Nanobody substitutions against a LytR/AlgR family response regulator

The target is a LytR/AlgR family transcription factor from an unclassified Lacihabitans, possibly just one domain of it: MKINIGSRTKIDVAKMLFCKSEANYTRVFLNDGSVVLTSTNLGKIEERLGKTSYLVRPNRSFLINIKYASFLGGSETILLKTGEEIKVSRRRKALIIRHFENI

The starting binder is a nanobody of 123 residues: QVQLQESGGGLVQAGGSLRLSCTASGRTSSIDAMGWFRQAPGKEREFVATVFWIIGRTDYADSVKGRFTISRDNAKNTVYLQMNSLKPEDTAVYYCAANTRFFTRKESHYDYWGQGTQVTVSS

The predicted pose of the binder on its target:
Amino acid sequence: MKINIGSRTKIDVAKMLFCKSEANYTRVFLNDGSVVLTSTNLGKIEERLGKTSYLVRPNRSFLINIKYASFLGGSETILLKTGEEIKVSRRRKALIIRHFENI
Amino acid sequence: QVQLQESGGGLVQAGGSLRLSCTASGRTSSIDAMGWFRQAPGKEREFVATVFWIIGRTDYADSVKGRFTISRDNAKNTVYLQMNSLKPEDTAVYYCAANTRFFTRKESHYDYWGQGTQVTVSS
Repeated sequence: MKINIGSRTKIDVAKMLFCKSEANYTRVFLNDGSVVLTSTNLGKIEERLGKTSYLVRPNRSFLINIKYASFLGGSETILLKTGEEIKVSRRRKALIIRHFENI
Repeated sequence: QVQLQESGGGLVQAGGSLRLSCTASGRTSSIDAMGWFRQAPGKEREFVATVFWIIGRTDYADSVKGRFTISRDNAKNTVYLQMNSLKPEDTAVYYCAANTRFFTRKESHYDYWGQGTQVTVSS
């Protein structure tokens, strides 16, 4: 599945590790180690993804491909391949856990 | 293929300590995480602890947090489980496990398993 992340730039969702919202842009981290910058906000990127079951939004700042992440039950965080840990909002916790259980 | 060999199990009195070791051999460069599961008689195998190979992050089951410590020696392709303040309910066969994907606590996420080592905690 490919999605438009702005300015005619399309990315393959299978290559996407996660997206991180910054103040005025979104960083898209790819499995080859590259980072693509876009002015498209994270909410619009999520909207374009539709019903993709392995991409989750644990909070307002991150959109994560759970095939490249781990849920750490002891801390209730998502561990990214970069080593960054993302707290899961209380409201979204049950849904996020369900996604990890289904992969 | 990866082979895992556990050691260090045995009989110990409640309150005592044991240290388990697990050495990986074969195509070990593909390992993302190593950890421990345990299975008590008549129960399903359950997660105990894991360490992520590259980043060193650890994760523990609530039942062992504060009592057990997982560590690794990169040079020896070995993980250790230090088990302190042991209780009779810790009695189980302990299995070393490894995966090649960046996944969670589910046993189905682990591709390689050792034969298991018995830990018995007497009261």

The site spans the target's Ile66 to Ser75 and Leu79 to Glu85, both mixing strand and loop, plus helical Phe100 and Glu101 and terminal Ile103. Numbering is sequential along each chain, with no antibody scheme. All structures and binding outcomes here are computed predictions, not laboratory measurements. Each variant is made from, and compared with, the baseline: the best design so far.

1. The starting binder has no reliable pose, so no contacts can be assigned to its Asp59 (CDR2) or Phe102 (CDR3). How do D59Y and F102M look for binding? Poor; predicted binding deteriorates. The variant also lacks a credible pose, leaving no contacts to explain the decline.

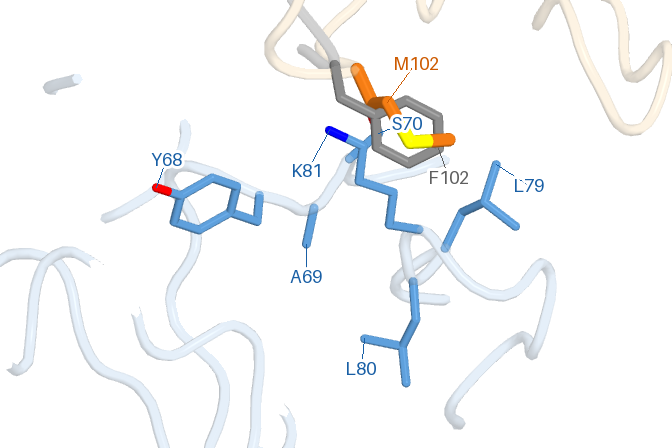
F102M near target Tyr68, Ser70 and Leu79, with the old side chain gray, the new one orange and target residues blue. These views use one predicted model apiece and draw its polar contacts as dashes; a bond that most other predictions lack is treated as absent in the text.

2. Binder Asp32 (CDR1) and Phe103 (CDR3) likewise have no assignable partners. If D32E and F103I went in, would the complex be more or less stable? More stable, as modelled, and a pose emerges. Glu32 forms a salt bridge with target Lys81, while binder Ile103 rests against target Lys67 and Ile103. Glutamate's longer reach may help, though either substitution could be responsible. This becomes the baseline.

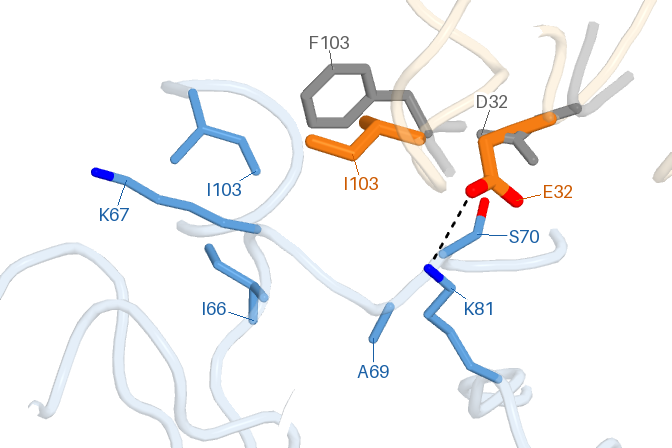
F103I and D32E with target Lys67, Lys81 and Ile103.

3. Binder Phe52 (CDR2) lies against target Ser70, Leu72 and Leu79, and binder Arg105 (CDR3) against target Gly73. Are F52Y and R105G likely to make the binder stickier? No, likely less sticky. Tyr52 hydrogen-bonds to Ser70 but leaves Leu72, and Gly105 has no lasting partner. Binder Arg57 loses target Leu72 and Ser75, and Asp59 its bond to Gly73. The added hydroxyl may disturb CDR2's fit.

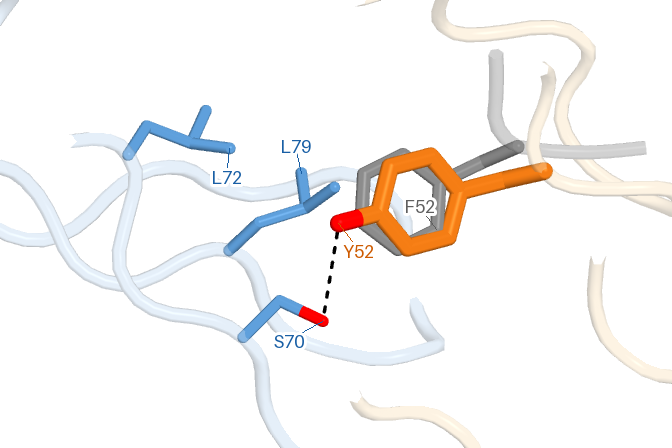
F52Y with target Ser70, Leu72 and Leu79.

4. Binder Arg57 (CDR2) lies along target Leu72 and Leu79, hydrogen-bonds to Ser75 and forms a salt bridge with Glu85. Binder Ile103 contacts target Lys67 and Ile103. How do R57W and I103G look for binding? Very poor; predicted binding falls sharply, and no reliable pose remains. Tryptophan cannot supply the charge and glycine has no side chain to pack, so both plausibly contribute.

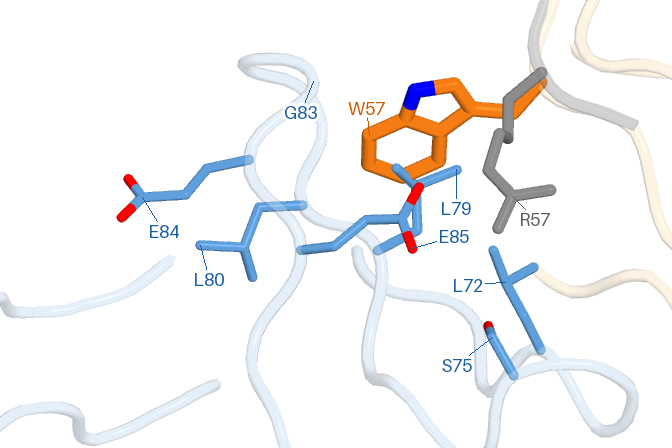
R57W, laid onto the earlier design's pose, with target Leu72, Leu79 and Glu85.

5. Binder Phe52 contacts target Ser70, Leu72 and Leu79, while Asp59 touches Leu72 and hydrogen-bonds to the backbone of Gly73 and Gly74. With F52Y and D59E, would the complex be more or less stable? Less stable, by prediction. Tyr52 again trades Leu72 for a bond to Ser70, and Glu59 keeps only Leu72. Binder Arg57 again loses Leu72 and Ser75, and Lys65 loses its bond to Gly74. The repeated pattern casts suspicion on Tyr52, although it is never tested alone.

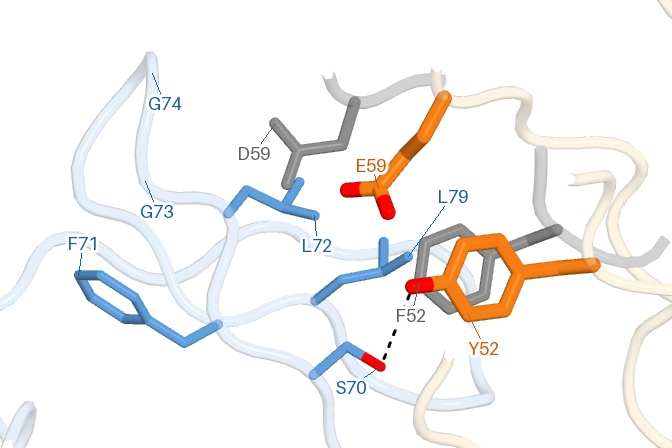
F52Y and D59E with target Ser70, Leu72, Gly73, Gly74 and Leu79.

6. Binder Arg57 engages target Leu72, Ser75, Leu79 and Glu85, and Arg105 touches Gly73. Are R57K and R105M likely to make the binder stickier? No, likely about the same. Lys57 keeps both leucines and the salt bridge but drops Ser75. Met105 settles against target Phe71, Ile97 and Phe100, and binder Thr104 gains a backbone bond to Ser70. A long, positive side chain seems sufficient at 57, unless gains are masking a loss. The baseline stays.

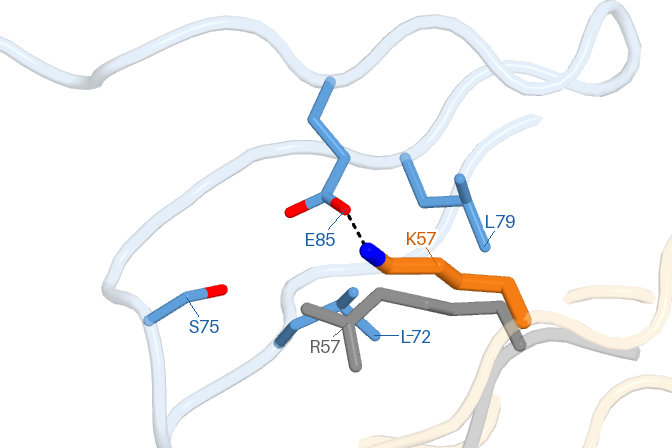
R57K with target Leu72, Ser75, Leu79 and Glu85.

7. In CDR3, binder Ile103 touches target Lys67 and Ile103, while Glu107 has no consistent partner. How do I103K and E107P look for binding? Promising; predicted binding improves. Lys103 hydrogen-bonds to the backbone of target Ile66 and Ala69, probably because its amine suits their carbonyl oxygens. Pro107 makes no lasting contact but might stiffen the loop. Binder Ile55 gains target Gly83, while Asp59 and Lys65 give up their bonds to Gly73 and Gly74. Both substitutions join the baseline.

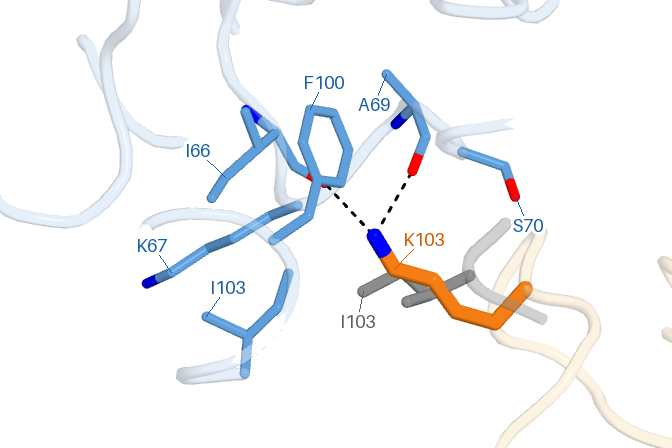
I103K with target Ile66, Lys67, Ala69 and Ile103.

8. Binder Arg57 still spans the target's leucines to reach Ser75 and Glu85, and Thr104 (CDR3) only grazes Ser70, Phe71 and Leu72. Would R57N and T104K make the complex more or less stable? Much less stable, in the model. Asn57 keeps Leu79 and hydrogen-bonds to Glu85 and the Gly83 backbone, but loses the salt bridge, Leu72 and Ser75. Lys104 contacts Leu72 and bonds to the Phe71 backbone, and the binder's bonds to Gly73 and Gly74 return. These gains apparently cannot replace a long, charged residue at 57, though Lys104 may also cost something.

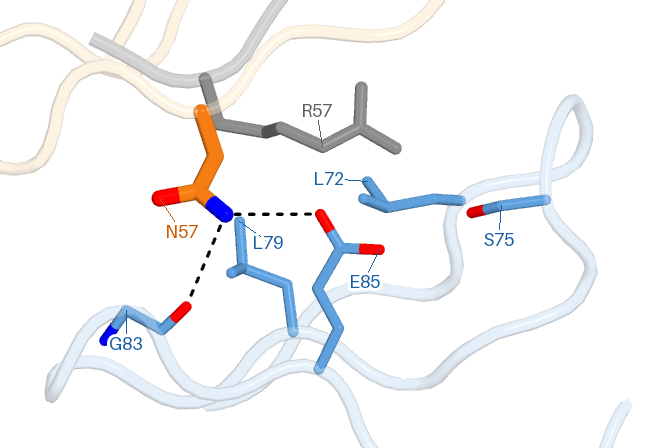
R57N with target Leu72, Leu79, Gly83 and Glu85.

9. Binder Glu32 pairs with target Lys81, and Ile55 (CDR2) sits against Leu79 and Gly83. Are E32L and I55F likely to make the binder stickier? No, likely far less sticky, with no dependable pose. Leucine cannot form the salt bridge, and a phenyl ring may crowd the space at 55.

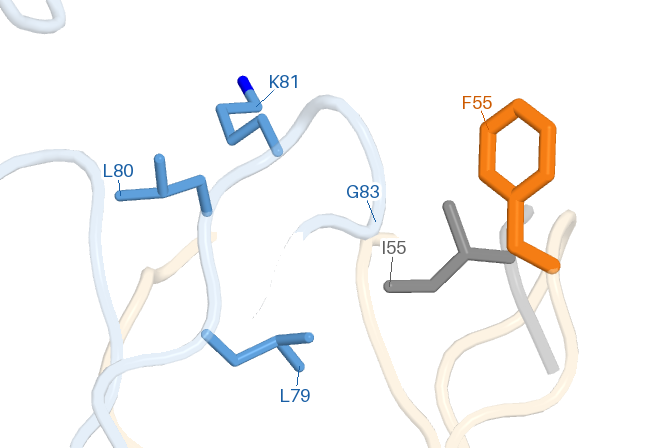
I55F, laid onto the earlier design's pose, with target Leu79, Lys81 and Gly83.

10. Binder Asn99 (CDR3) has no regular partner, and Thr104 only brushes target Ser70, Phe71 and Leu72. How do N99G and T104Y look for binding? Promising; computed binding improves. Tyr104 packs against Ser70 and Leu72 and hydrogen-bonds to the Phe71 backbone, suggesting that its ring covers surface threonine hardly reaches. Gly99 stays out of contact but could affect loop shape. Binder Lys103 gains target Ile103, while Asp59 slips off Leu72. The pair is carried forward.

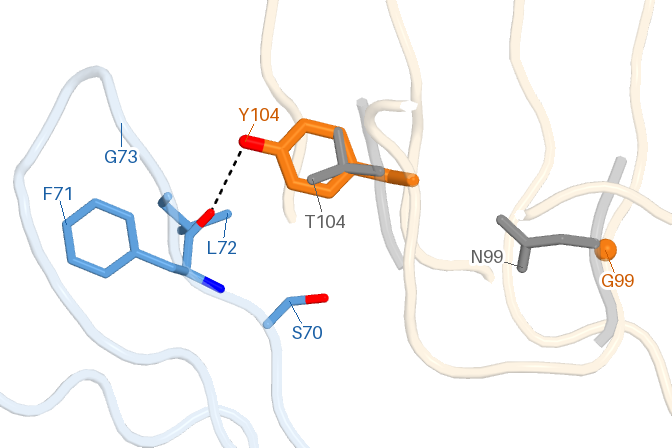
T104Y and N99G with target Ser70, Phe71 and Leu72.

11. Binder Phe102 nestles among target Tyr68, Ala69, Ser70, Leu79, Leu80 and Lys81, its backbone bonded to Ser70. Binder Tyr104 covers Ser70 and Leu72 and bonds to Phe71. Would F102Y and Y104N make the complex more or less stable? Much less stable, as predicted. Tyr102 gains a bond to the Leu80 backbone but loses Tyr68 and Ser70, and Asn104 offers only a hydrogen bond to Ser70. The new polar contacts seem a poor exchange for close aromatic packing.

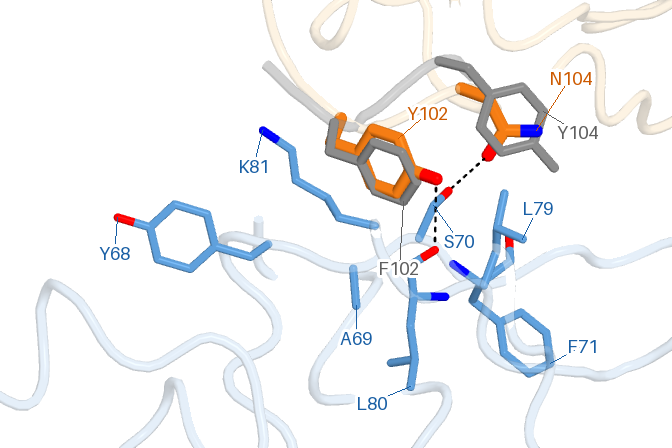
F102Y and Y104N with target Tyr68, Ser70, Phe71, Leu79 and Leu80.

12. Binder Lys103 bonds to the backbone of target Ile66 and Ala69. Both it and binder His109 (CDR3) touch target Ile103, with His109 also bonding to its backbone. Are K103L and H109I likely to make the binder stickier? No, likely far less sticky. Leu103 makes only a backbone bond to Ser70, and Ile109 scarcely reaches the target. Neither new side chain can donate a hydrogen bond, which probably explains the drop.

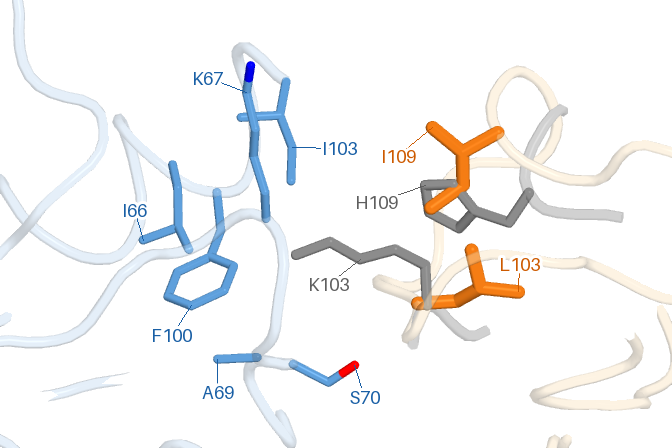
K103L and H109I with target Ile66, Ala69, Ser70 and Ile103.

13. Binder Ile55 contacts target Leu79 and Gly83, and Lys103 engages target Ile66, Ala69 and Ile103. How do I55M and K103Q look for binding? Poor; predicted binding deteriorates. Yet Met55 adds Lys81, Gln103 adds a bond to the Lys67 backbone, and binder Lys106 gains one to target Ile103. The contacts do not explain this result, though lost charge or methionine's flexibility might.

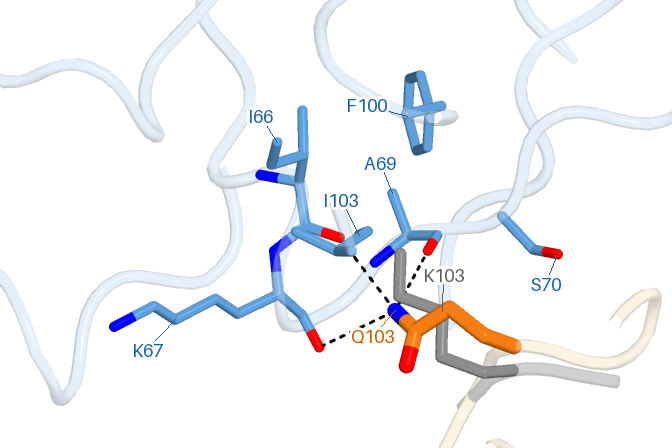
K103Q with target Ile66, Lys67, Ala69 and Ile103.

14. Binder Lys103 bonds to target Ile66 and Ala69, and Tyr104 engages Ser70, Phe71 and Leu72. With K103M and Y104S, would the complex be more or less stable? Less stable, in the prediction. Met103 leans on target Lys67 and Ile103 without the hydrogen bonds, and Ser104 just skims Ser70. Binder Asp59 regains Leu72, apparently too little to offset the missing amine and ring.

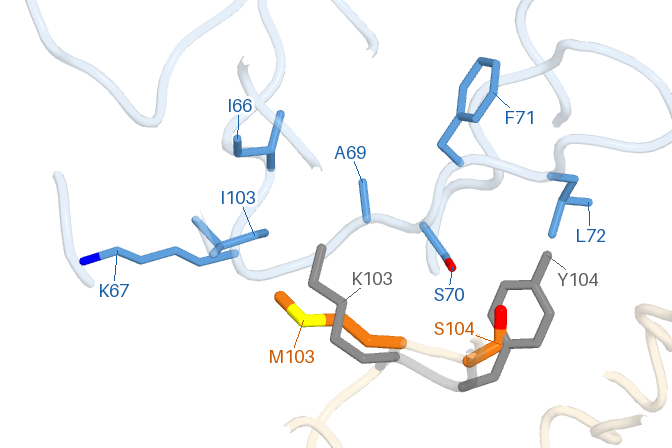
K103M and Y104S with target Ile66, Lys67, Ala69, Ser70 and Leu72.

15. Binder Asp59 now only grazes target Leu72, Gly73 and Gly74, while Tyr104 lies on Ser70 and Leu72 and bonds to Phe71. Are D59Q and Y104M likely to make the binder stickier? No, likely much less sticky. Gln59 reaches Leu72, but binder Arg57 loses it, and Met104 makes only glancing contact with Ser70 and Leu72. Hydrophobicity alone seems insufficient at 104, though Gln59 may share the blame.

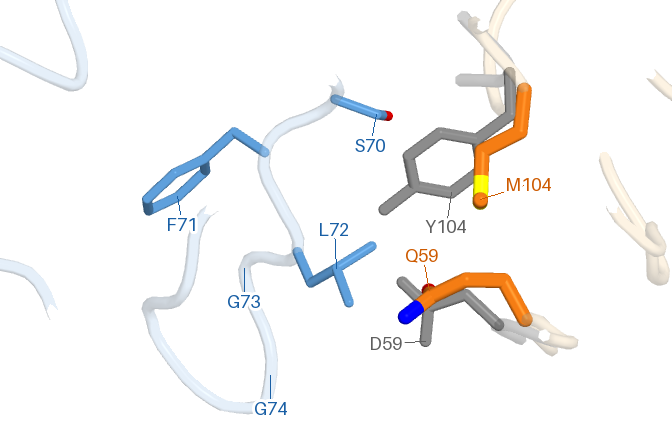
Y104M and D59Q with target Ser70, Phe71, Leu72 and Gly73.

16. Binder Glu32 forms its salt bridge with target Lys81, and Ile55 rests on Leu79 and Gly83. How do E32Y and I55L look for binding? Very poor; predicted binding collapses, and the pose becomes uncertain. As in variant 9, the acid at 32 is gone, which points to the salt bridge, but both variants also alter Ile55.

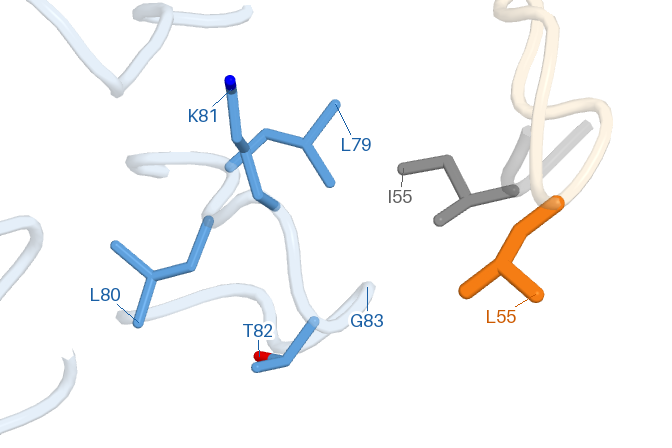
I55L, laid onto the earlier design's pose, with target Leu79, Lys81 and Gly83.

17. Binder Phe52 touches target Ser70 and Leu79, and Phe102 sits between the Tyr68 to Ser70 and Leu79 to Lys81 stretches. Would F52S and F102Q make the complex more or less stable? Far less stable, as computed, with no trustworthy pose. Replacing both rings with polar groups probably strips away the hydrophobic center of the interface.

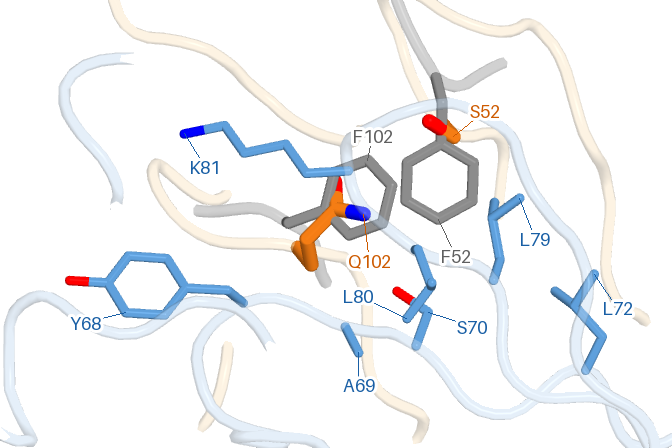
F102Q and F52S with target Tyr68, Ser70, Leu79 and Lys81.

The best design is variant 10, which differs from the start by D32E, N99G, F103K, T104Y and E107P. It is predicted to bind far better than the start, with moderate confidence in the modelled interface: QVQLQESGGGLVQAGGSLRLSCTASGRTSSIEAMGWFRQAPGKEREFVATVFWIIGRTDYADSVKGRFTISRDNAKNTVYLQMNSLKPEDTAVYYCAAGTRFKYRKPSHYDYWGQGTQVTVSS

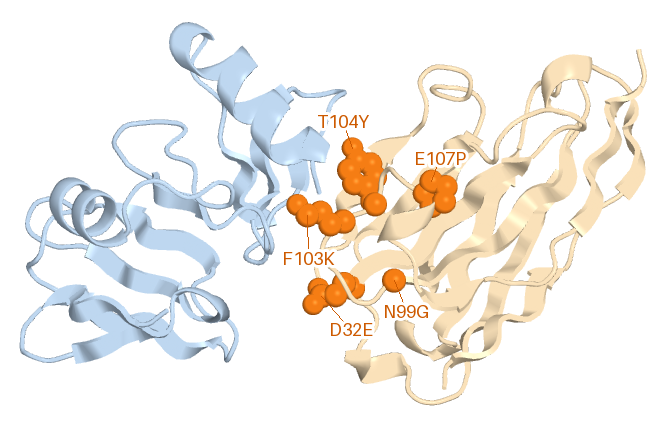
The whole final complex, with the target pale blue, the binder pale orange and side chains that differ from the start as orange spheres.

The predictions favor a binder that covers target Ser70, Leu72 and Leu79 with aromatic and aliphatic side chains: phenylalanine at 52 and 102, tyrosine at 104 and isoleucine at 55. Around this center they favor complementary charges, with Glu32 facing target Lys81 and a long, positive residue at 57 facing Glu85. Target backbone supplies further partners: Ile66 and Ala69 for binder Lys103, Glu101 for Lys106, and Ile103 for His109.

They disfavor adding hydroxyls to the two phenylalanines, giving up the ring at 104, or removing the charges at 32, 57 and 103. Extra hydrogen bonds, including those to target Gly73 and Gly74, do not reliably improve predicted binding. Because every variant changes two residues, these preferences are inferences, and the value of Gly99 and Pro107 remains unresolved.